Antibody substitutions against a Kordiimonas PqqD family chaperone

The target is the HPr-rel-A system PqqD family peptide chaperone from Kordiimonas.

Target sequence, whose residues appear without a prefix: MPQGDKIYNDDRWLWYADQSHFSVEALGDISYVYCRRSGSTHVFNLVSIEMLQYLTIAPRRVSELVEAFPSILGVSREECPRGFVKRIFAELDDAGLLTARAAGGKP

Starting antibody Fv, with heavy (H:) and light (L:) chains each numbered sequentially: VH: QVQLQESGPGLVKPSETLSLTCTVSGGFSSFFYWSWIRQPPGKGLEWIGYIDSSGDTNYNPSLRSRVTISVDTSKNQFSLKLSSVTAADTAVYYCARRLSFGIFSPLIFPIWGQGTMVTVSS VL: DIQMTQSPSSLSASVGDRVTITCQASQDIKRYTNWYQQKPGKAPKLLIYDADDPNTGVPSRFSGSGSGTDFTFTISSLQPEDIATYYCQQAKQDSLTFGLGTKVDIK

Computed backbone of the complex, before any changes:
């Protein structure tokens, strides 16, 4: 299973993708994503790219992402189990495409 | 609510081409892989192949030389053609839809059609 | 390709009995095994994904376990409506394979 499961379950963290840190080249139903921070190239499908785009638009809690993602794809929860949503999230993070910051609850 | 319905001839002569269509209601987008799975009478399930929204296909190696899967997005349909059929191709044929969770992630089939029986007989 | 060896091929049990079905993969597939129920004349229905995660709405008497190559599906208390054939499916590779099925009947 992907590492970092403890931080993914912690709603004090907001996660986002910074478009300046990567580039995307689509080729059919897959995309090559170059991460500028690591210098690595990764291969993702359309579902993974949809999540990356959602996280580019605004910072999100993982819990918010997990609950919203079926509707983002236009499917029911049955077709989009929470565990699989978290797996895609972990793959994007493992590729160095995501950044976490503390939610704005600091006194 | 998504529904998949198979249609096509229930009887096909040996050496001819089996041709089936799956009609999709309630959602047809580029996030899905469109699949065919069959089940000979009294036997287990055999995956035939899939097609994605770009028209790229992946077929079971044991059937690849005889299988064509195609998609018509304007009609919300995808189809199966299996050439040179024999009695061994007698089966219930299911269409199914799935998301792909990553390029190498595991696959589930939560949505299936009702199935259609195709008999190959003289 | 990954072969899934399922046993037993059939069984008969009484209402209330604990039923156990096993599936062995020909190579390490981590936790990527799904379990389906197929009632006579119906399409298969997904019950368990990722070895041990129940699908939405699945009764609690159905459970799965295992990792690596050895997987188990359990019905804790068999009910009359559980008459069906049960299939495991490897979900590690796109060249999908199913076990041959276990037919469960009531005595």
């Amino acid at each position: 299973m992907p590492q970092g499961d403890k931080i993914y379950n912690d709603d004090r963290w907001l996660w986002y993708a910074d478009q300046s840190h990567f580039s995307v080249e689509a080729l059919g139903d897959i995309s090559y994503v170059y991460c500028r921070r690591s210098g690595s190239t990764h291969v993702f499908n359309l579902v993974s790219i949809e999540m990356l785009q959602y996280l580019t638009i605004a910072p999100r809690r993982v819990s918010e992402l997990v609950e919203a993602f079926p509707s983002i794809l236009g499917v029911s929860r049955e077709e989009c189990p929470r565990g699989f949503v978290k797996r895609i999230f972990a793959e994007l993070d493992d590729a160095g495409l995501l950044t976490a910051r503390a939610a704005g609850g600091k006194p | 609510q998504v529904q998949l319905q198979e249609s096509g001839p229930g009887l096909v002569k040996p050496s001819e081409t089996l041709s089936l269509t799956c009609t999709v209601s309630g959602g047809f987008s580029s996030f899905f892989y469109w699949s065919w799975i069959r089940q000979p009478p009294g036997k287990g399930l055999e995956w035939i192949g899939y097609i994605d929204s770009s028209g790229d296909t992946n077929y079971n190696p044991s059937l690849r030389s005889r299988v064509t899967i195609s998609v018509d997005t304007s009609k919300n349909q995808f189809s199966l053609k299996l050439s040179s059929v024999t009695a061994a191709d007698t089966a219930v044929y299911y269409c199914a839809r799935r998301l792909s969770f990553g390029i190498f992630s595991p696959l589930i089939f939560p949505i299936w059609g009702q199935g259609t029986m195709v008999t190959v007989s003289s | 390709d990954i072969q899934m060896t399922q046993s037993p091929s059939s069984l008969s049990a009484s209402v209330g009995d604990r039923v156990t079905i096993t599936c062995q993969a020909s190579q390490d597939i981590k936790r990527y095994t799904n379990w389906y129920q197929q009632k006579p004349g119906k399409a298969p229905k997904l019950l368990i994904y990722d070895a041990d995660d129940p699908n939405t709405g699945v009764p609690s008497r159905f459970s799965g376990s295992g990792s690596g190559t050895d997987f188990t599906f359990t019905i804790s208390s068999l009910q009359p409506e559980d008459i069906a054939t049960y299939y495991c499916q490897q979900a590690k590779q796109d060249s999908l394979t199913f076990g041959l099925g276990t037919k469960v009947d009531i005595k």

Every structure and outcome here is a computed prediction, and none rests on a binding measurement.

Trial 1. Q: With the starting design as the template, what follows from H:Phe31Ile in CDR-H1, H:Ile108Arg in CDR-H3 and L:Asn55Tyr in CDR-L2? A: The variant ranks far lower and is dropped. In the template, H:Phe31 rests against the target's Leu46, Val47, Glu50 and Leu73, H:Ile108 lies on Pro81 and Phe84, and L:Asn55 grazes Glu78. The variant has no reliable pose. Shortening the side chain at H:31 or putting a charge against two nonpolar rings could each be costly, but the three effects cannot be separated.

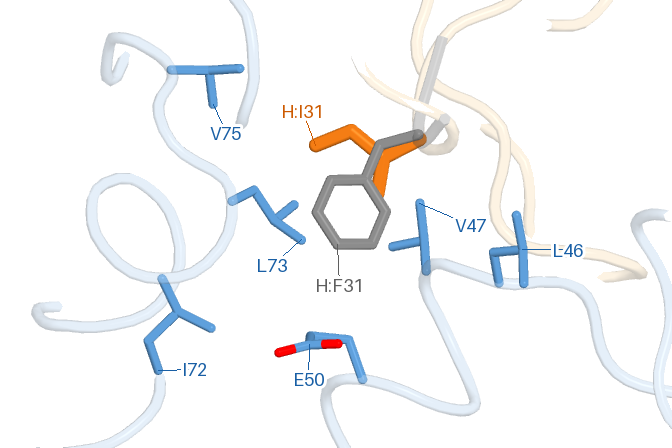
H:Phe31Ile overlaid on the template's pose near Leu46, Val47, Glu50 and Leu73, with the old side chain gray, the new one orange and target residues blue. The close-ups each come from a single predicted structure, whose polar contacts are dashed; the text counts only contacts that most of the models share.

Trial 2. Q: How does the design fare with H:Phe32His in CDR-H1 and L:Tyr49Phe in the light framework? A: It scores below the template, which stays. H:Phe32 ordinarily covers Val75 in a target loop, while L:Tyr49 leans on Pro81 and Phe84. Histidine is more polar than phenylalanine and may suit a valine less well, and the second substitution removes a hydroxyl. Neither explanation can be checked, because the variant's placement is uncertain.

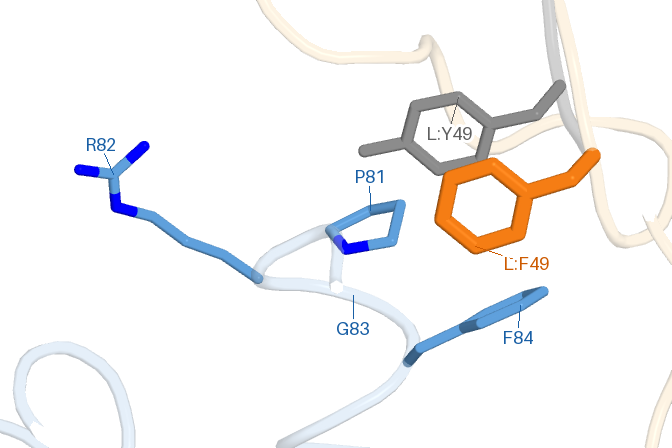
L:Tyr49Phe beside the target's Pro81, Gly83 and Phe84.

Trial 3. Q: What is the effect of H:Ser54Asn in CDR-H2 with L:Tyr32Pro in CDR-L1? A: The two designs rank about level, so the template is retained. H:Ser54 only brushes Asp29, whereas the longer asparagine lies against this loop residue and hydrogen bonds to its backbone. Proline at L:32 loses the tyrosine's faint touch on Arg87. A small gain may offset a small loss, or both may matter little.

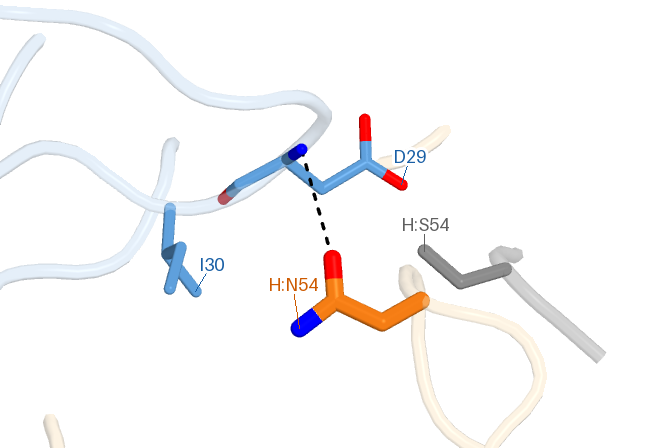
H:Ser54Asn near Asp29 and Ile30, with the earlier binder overlaid on the new pose.

Trial 4. Q: Where does a variant with H:Phe31Tyr, L:Asn55Gln and, in CDR-L3, L:Lys92Tyr stand? A: The calculation favors it, and it becomes the template. H:Tyr31 preserves the ring's contacts with Leu46, Val47, Glu50 and Leu73 and adds a hydrogen bond to Glu50. Tyrosine plausibly suits a nonpolar patch with an acid at its edge. L:Gln55, one methylene longer than asparagine, now lies against Glu78 and hydrogen bonds to its backbone, and neighboring L:Thr56 also reaches Glu78. L:92 has no lasting target contact before or after. The new bonds are a reasonable explanation, though no single substitution can take the credit.

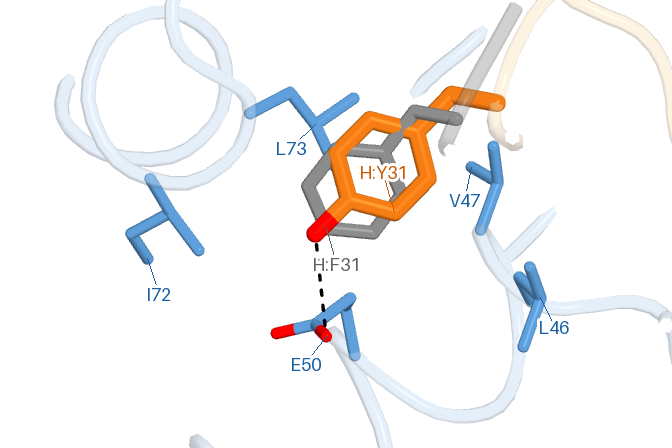
H:Phe31Tyr among the target's Leu46, Val47, Glu50 and Leu73.

Trial 5. Q: What happens with H:Leu99Phe and H:Ser105Arg in CDR-H3, plus L:Thr56Ser in CDR-L2? A: This combination is strongly disfavored and is discarded. In the template, H:Leu99 nestles against Leu73, Val75 and Cys80, H:Ser105 is just within reach of Arg87, and L:Thr56 meets Arg77 and Glu78. No dependable pose emerges for the variant. A rigid ring may crowd the leucine's site, the new arginine may repel Arg87, and serine gives up a methyl group that could help packing.

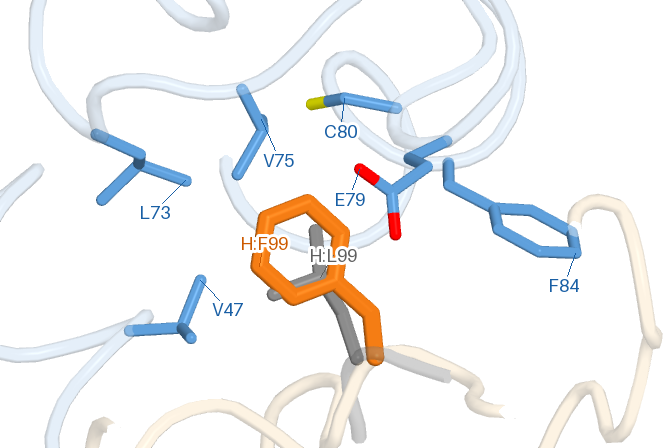
H:Leu99Phe with the target's Leu73, Val75, Cys80 and Phe84.

Trial 6. Q: What comes of pairing H:Ser100Gln and H:Gly102Ser in CDR-H3? A: The pair scores above the template and is carried forward. H:100 keeps its backbone hydrogen bond to Asn45, on a target strand. H:Gly102 skims only Asn45, while serine also comes close to Ser48 and Glu91. A hydroxyl suits those polar neighbors, and replacing glycine may steady the loop, but such light contacts do not clearly explain the gain.

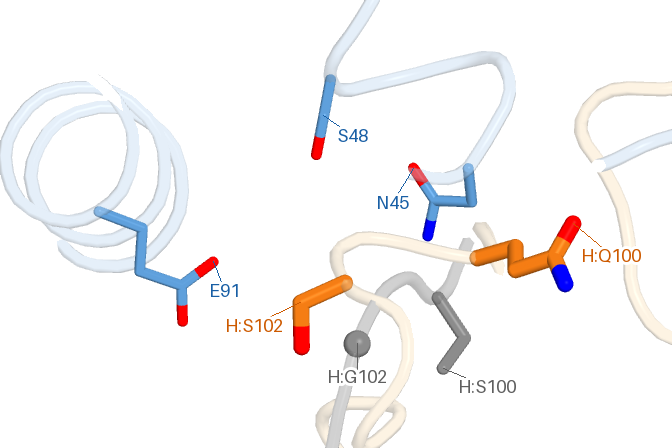
H:Ser100Gln and H:Gly102Ser near Asn45, Ser48 and Glu91.

Trial 7. Q: How do H:Phe32Gly, H:Leu99Tyr and H:Phe101Lys, the last also in CDR-H3, affect the design? A: Together they rank far lower, leaving the template in place. Three hydrophobic contacts are altered at once: H:Phe32 on Val75, H:Leu99 on Leu73, Val75 and Cys80, and H:Phe101 on Cys80, Pro81, Phe84 and Ile88. Glycine has no side chain to pack, tyrosine is bulkier than leucine, and lysine brings a charge toward nonpolar surface. Any of these might contribute, and the variant cannot be placed well enough to tell.

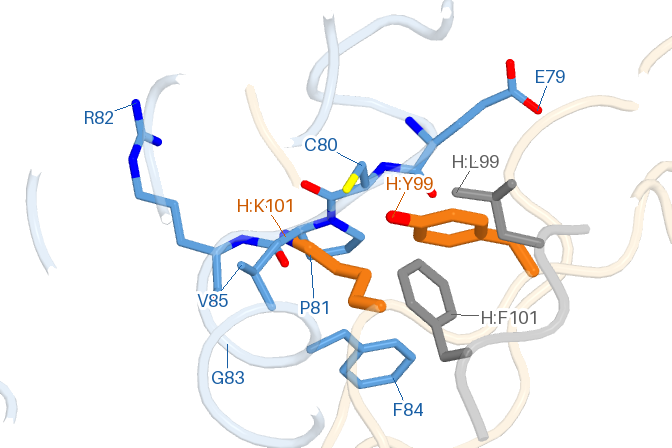
H:Phe101Lys and H:Leu99Tyr overlaid on the template's pose near Glu79, Cys80, Pro81 and Phe84.

Trial 8. Q: What about H:Phe101Leu and H:Ile103Pro in CDR-H3, together with L:Asp50Lys in CDR-L2? A: The result scores far below the template and is set aside. H:Leu101 loses the ring's packing, and its backbone bonds to Asn45 instead of Ser48. H:Pro103 gives up the isoleucine's contacts with Val43 and Phe44. At L:50, packing on Phe84 and a salt bridge to Arg87 give way to a lysine pressed against that arginine, which is likely repulsive. H:Phe104 gains contact with Glu91, while L:Thr56 leaves Glu78. The charge reversal is one suspect among several.

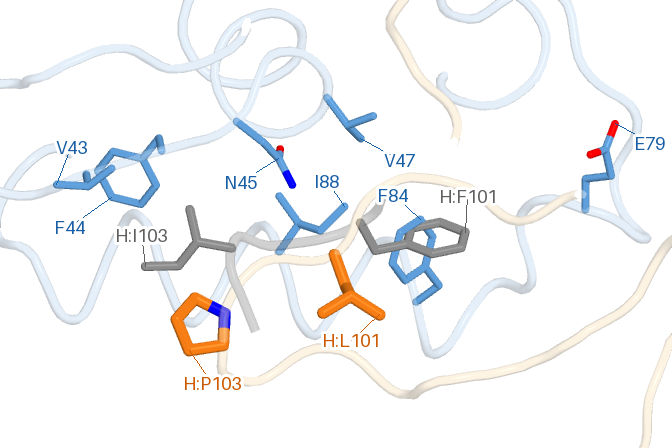
H:Phe101Leu and H:Ile103Pro near Val43, Phe44, Asn45, Phe84 and Ile88.

Trial 9. Q: How does the calculation treat H:Phe32Pro combined with H:Ile103Val and H:Pro110Ala in CDR-H3? A: It disfavors them heavily, and none is kept. The original residues touch Val75 (H:32), Val43 and Phe44 (H:103), and Glu78 and Glu79 (H:110). Each replacement is smaller, and moving prolines into and out of loops changes the backbone shapes available. Lost packing and altered loops are both possible causes, since no trustworthy pose is found.

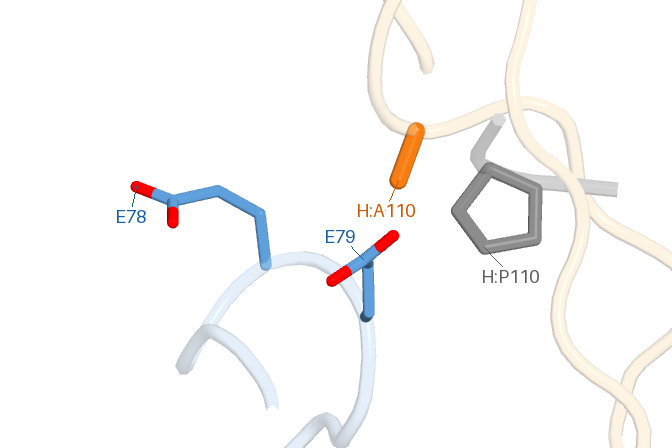
H:Pro110Ala beside the target's Glu78 and Glu79.

Trial 10. Q: Where do H:Ser54Gly and L:Asp50Asn leave the design? A: It ranks lower, and the template is unchanged. H:Ser54 has a backbone hydrogen bond to Asp29 in the current template, which fades to a slight touch with glycine. Asparagine at L:50 resembles aspartate in shape but is neutral, and it loses the Arg87 salt bridge and most of the contact with Phe84. Together with trial 8, this suggests that Arg87 prefers an acidic partner, although neither trial changes L:50 alone.

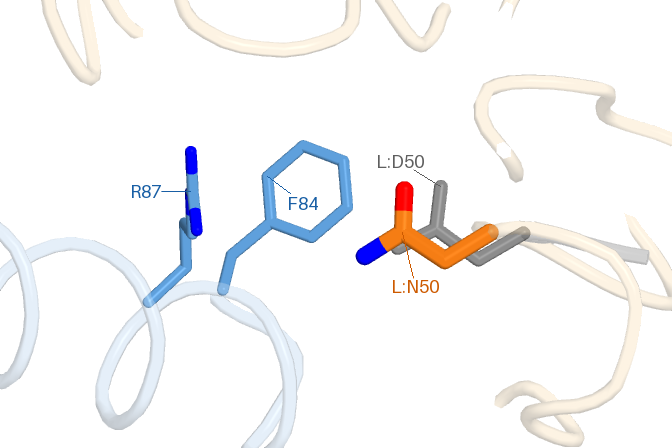
L:Asp50Asn next to the target's Phe84 and Arg87.

Trial 11. Q: What do L:Tyr49Gln and L:Gln55Phe do together? A: They put the design far below the template and are not adopted. The first removes the ring that lies on Pro81 and Phe84. The second replaces the amide that hydrogen bonds to the Glu78 backbone with a ring incapable of that bond. Both losses are plausible causes, but the variant's own contacts are too uncertain to describe.

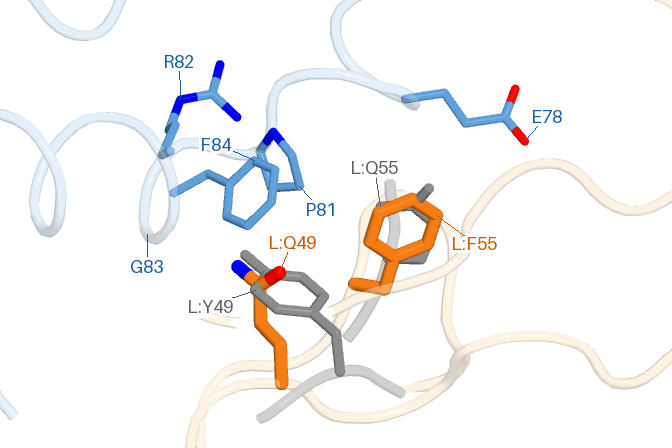
L:Tyr49Gln and L:Gln55Phe near Glu78, Pro81 and Phe84.

Trial 12. Q: What is the effect of H:Phe101Tyr alone? A: The calculation disfavors it, so phenylalanine stays. The tyrosine merely grazes Asn45, having lost both the packing on Cys80, Pro81, Phe84 and Ile88 and the backbone bond to Ser48. The added hydroxyl may leave the ring too long or too polar for that site, with no new interaction to compensate.

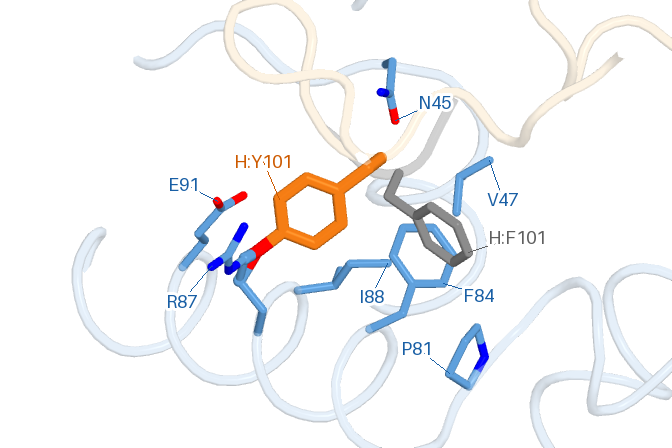
H:Phe101Tyr with the target's Asn45, Pro81, Phe84 and Ile88.

Trial 13. Q: What is the effect of H:Phe101Asn alone? A: This variant ranks higher and becomes the template. Asparagine also gives up the ring's contacts, and its backbone bonds to Asn45 as H:Gln100 loses its own bond there. H:Phe104 now settles on the helix at Arg87 and Ala90 and makes a backbone hydrogen bond to Glu91, while L:Tyr32 loses its packing on Arg87. Leucine in trial 8 also bonds to Asn45, so that bond alone does not ensure a gain. More likely, the small polar residue permits a loop arrangement that places H:Phe104 well.

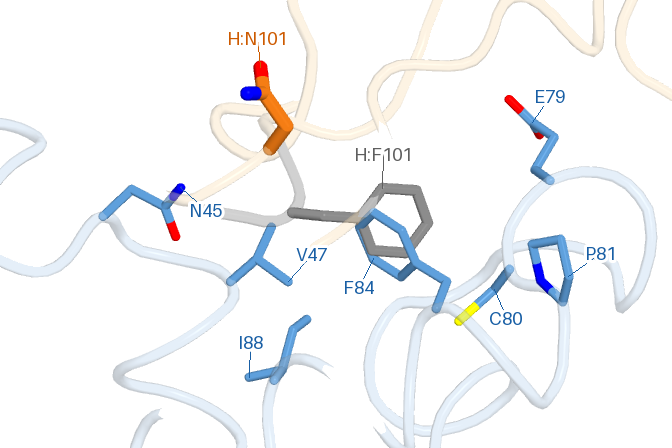
H:Phe101Asn near the target's Asn45, Cys80, Phe84 and Ile88.

Trial 14. Q: How does H:Phe28Ser in CDR-H1 compare? A: It scores about the same and is not taken up. The phenylalanine has no persistent target contact, and serine only brushes Leu73. Elsewhere, H:Ser105 gains packing on Ile88, H:Ile111 on Glu78 and L:Asp50 on Arg87, while H:Pro106 loses it on Arg87. These shifts appear to have little net effect.

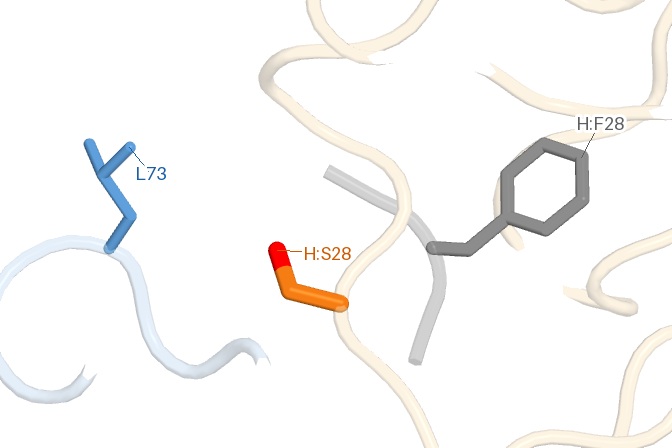
H:Phe28Ser near Leu73, with the earlier binder overlaid on the new pose.

Trial 15. Q: What follows from H:Ile108Phe in CDR-H3? A: It ranks lower, and isoleucine is retained. The larger ring reaches Phe84 as well as Pro81, which the isoleucine already touches, and L:Tyr32 and L:Asp50 gain packing on Arg87. However, H:Phe104 loses its hold on Arg87, Ala90 and Asp94. Extra bulk at one point of the loop seems to displace a more valuable contact at another.

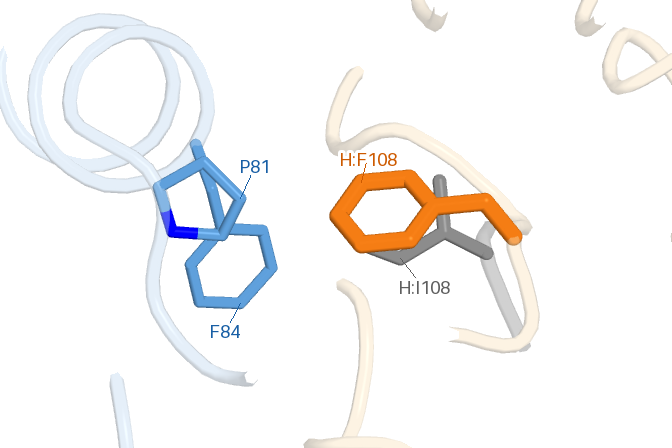
H:Ile108Phe beside the target's Pro81 and Phe84.

The best design overall is the template from trial 13, which ranks far higher than the start and has a confidently predicted interface. It carries H:Phe31Tyr, H:Ser100Gln, H:Phe101Asn, H:Gly102Ser, L:Asn55Gln and L:Lys92Tyr.

Final sequence: VH: QVQLQESGPGLVKPSETLSLTCTVSGGFSSYFYWSWIRQPPGKGLEWIGYIDSSGDTNYNPSLRSRVTISVDTSKNQFSLKLSSVTAADTAVYYCARRLQNSIFSPLIFPIWGQGTMVTVSS VL: DIQMTQSPSSLSASVGDRVTITCQASQDIKRYTNWYQQKPGKAPKLLIYDADDPQTGVPSRFSGSGSGTDFTFTISSLQPEDIATYYCQQAYQDSLTFGLGTKVDIK

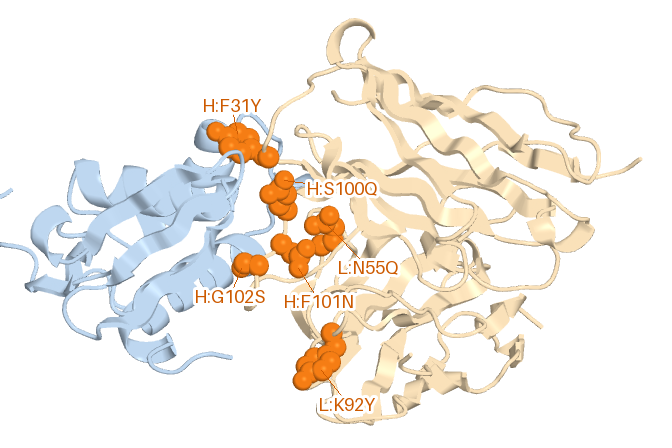
The final complex, with the target pale blue, the binder pale orange and side chains that differ from the start as orange spheres.

For this target, the predictions favor nonpolar cover for Leu46, Val47, Leu73, Val75, Cys80, Pro81 and Phe84, with polar partners around the edges. H:Tyr31 supplies both a ring and a bond to Glu50. H:Phe32, H:Leu99, H:Ile108 and L:Tyr49 provide further packing. In CDR-H3, the favored arrangement has a small polar H:Asn101 by Asn45, H:Ser102 bonded to Glu91, and aromatic H:Phe104 along the helix from Arg87 to Asp94. The modelled interface also pairs acidic L:Asp50 with Arg87, basic H:Arg97 with Glu79, and the L:Gln55 amide with the Glu78 backbone.

The clearest substitutions to avoid are tyrosine at H:101 and phenylalanine at H:108, each disfavored on its own. With less certainty, because they are tested only in combinations, the predictions also discourage rings at H:99 or L:55, replacing H:Phe32 or L:Tyr49, removing the negative charge at L:50, and bringing positive charges toward Arg87 or the nonpolar surface around Phe84.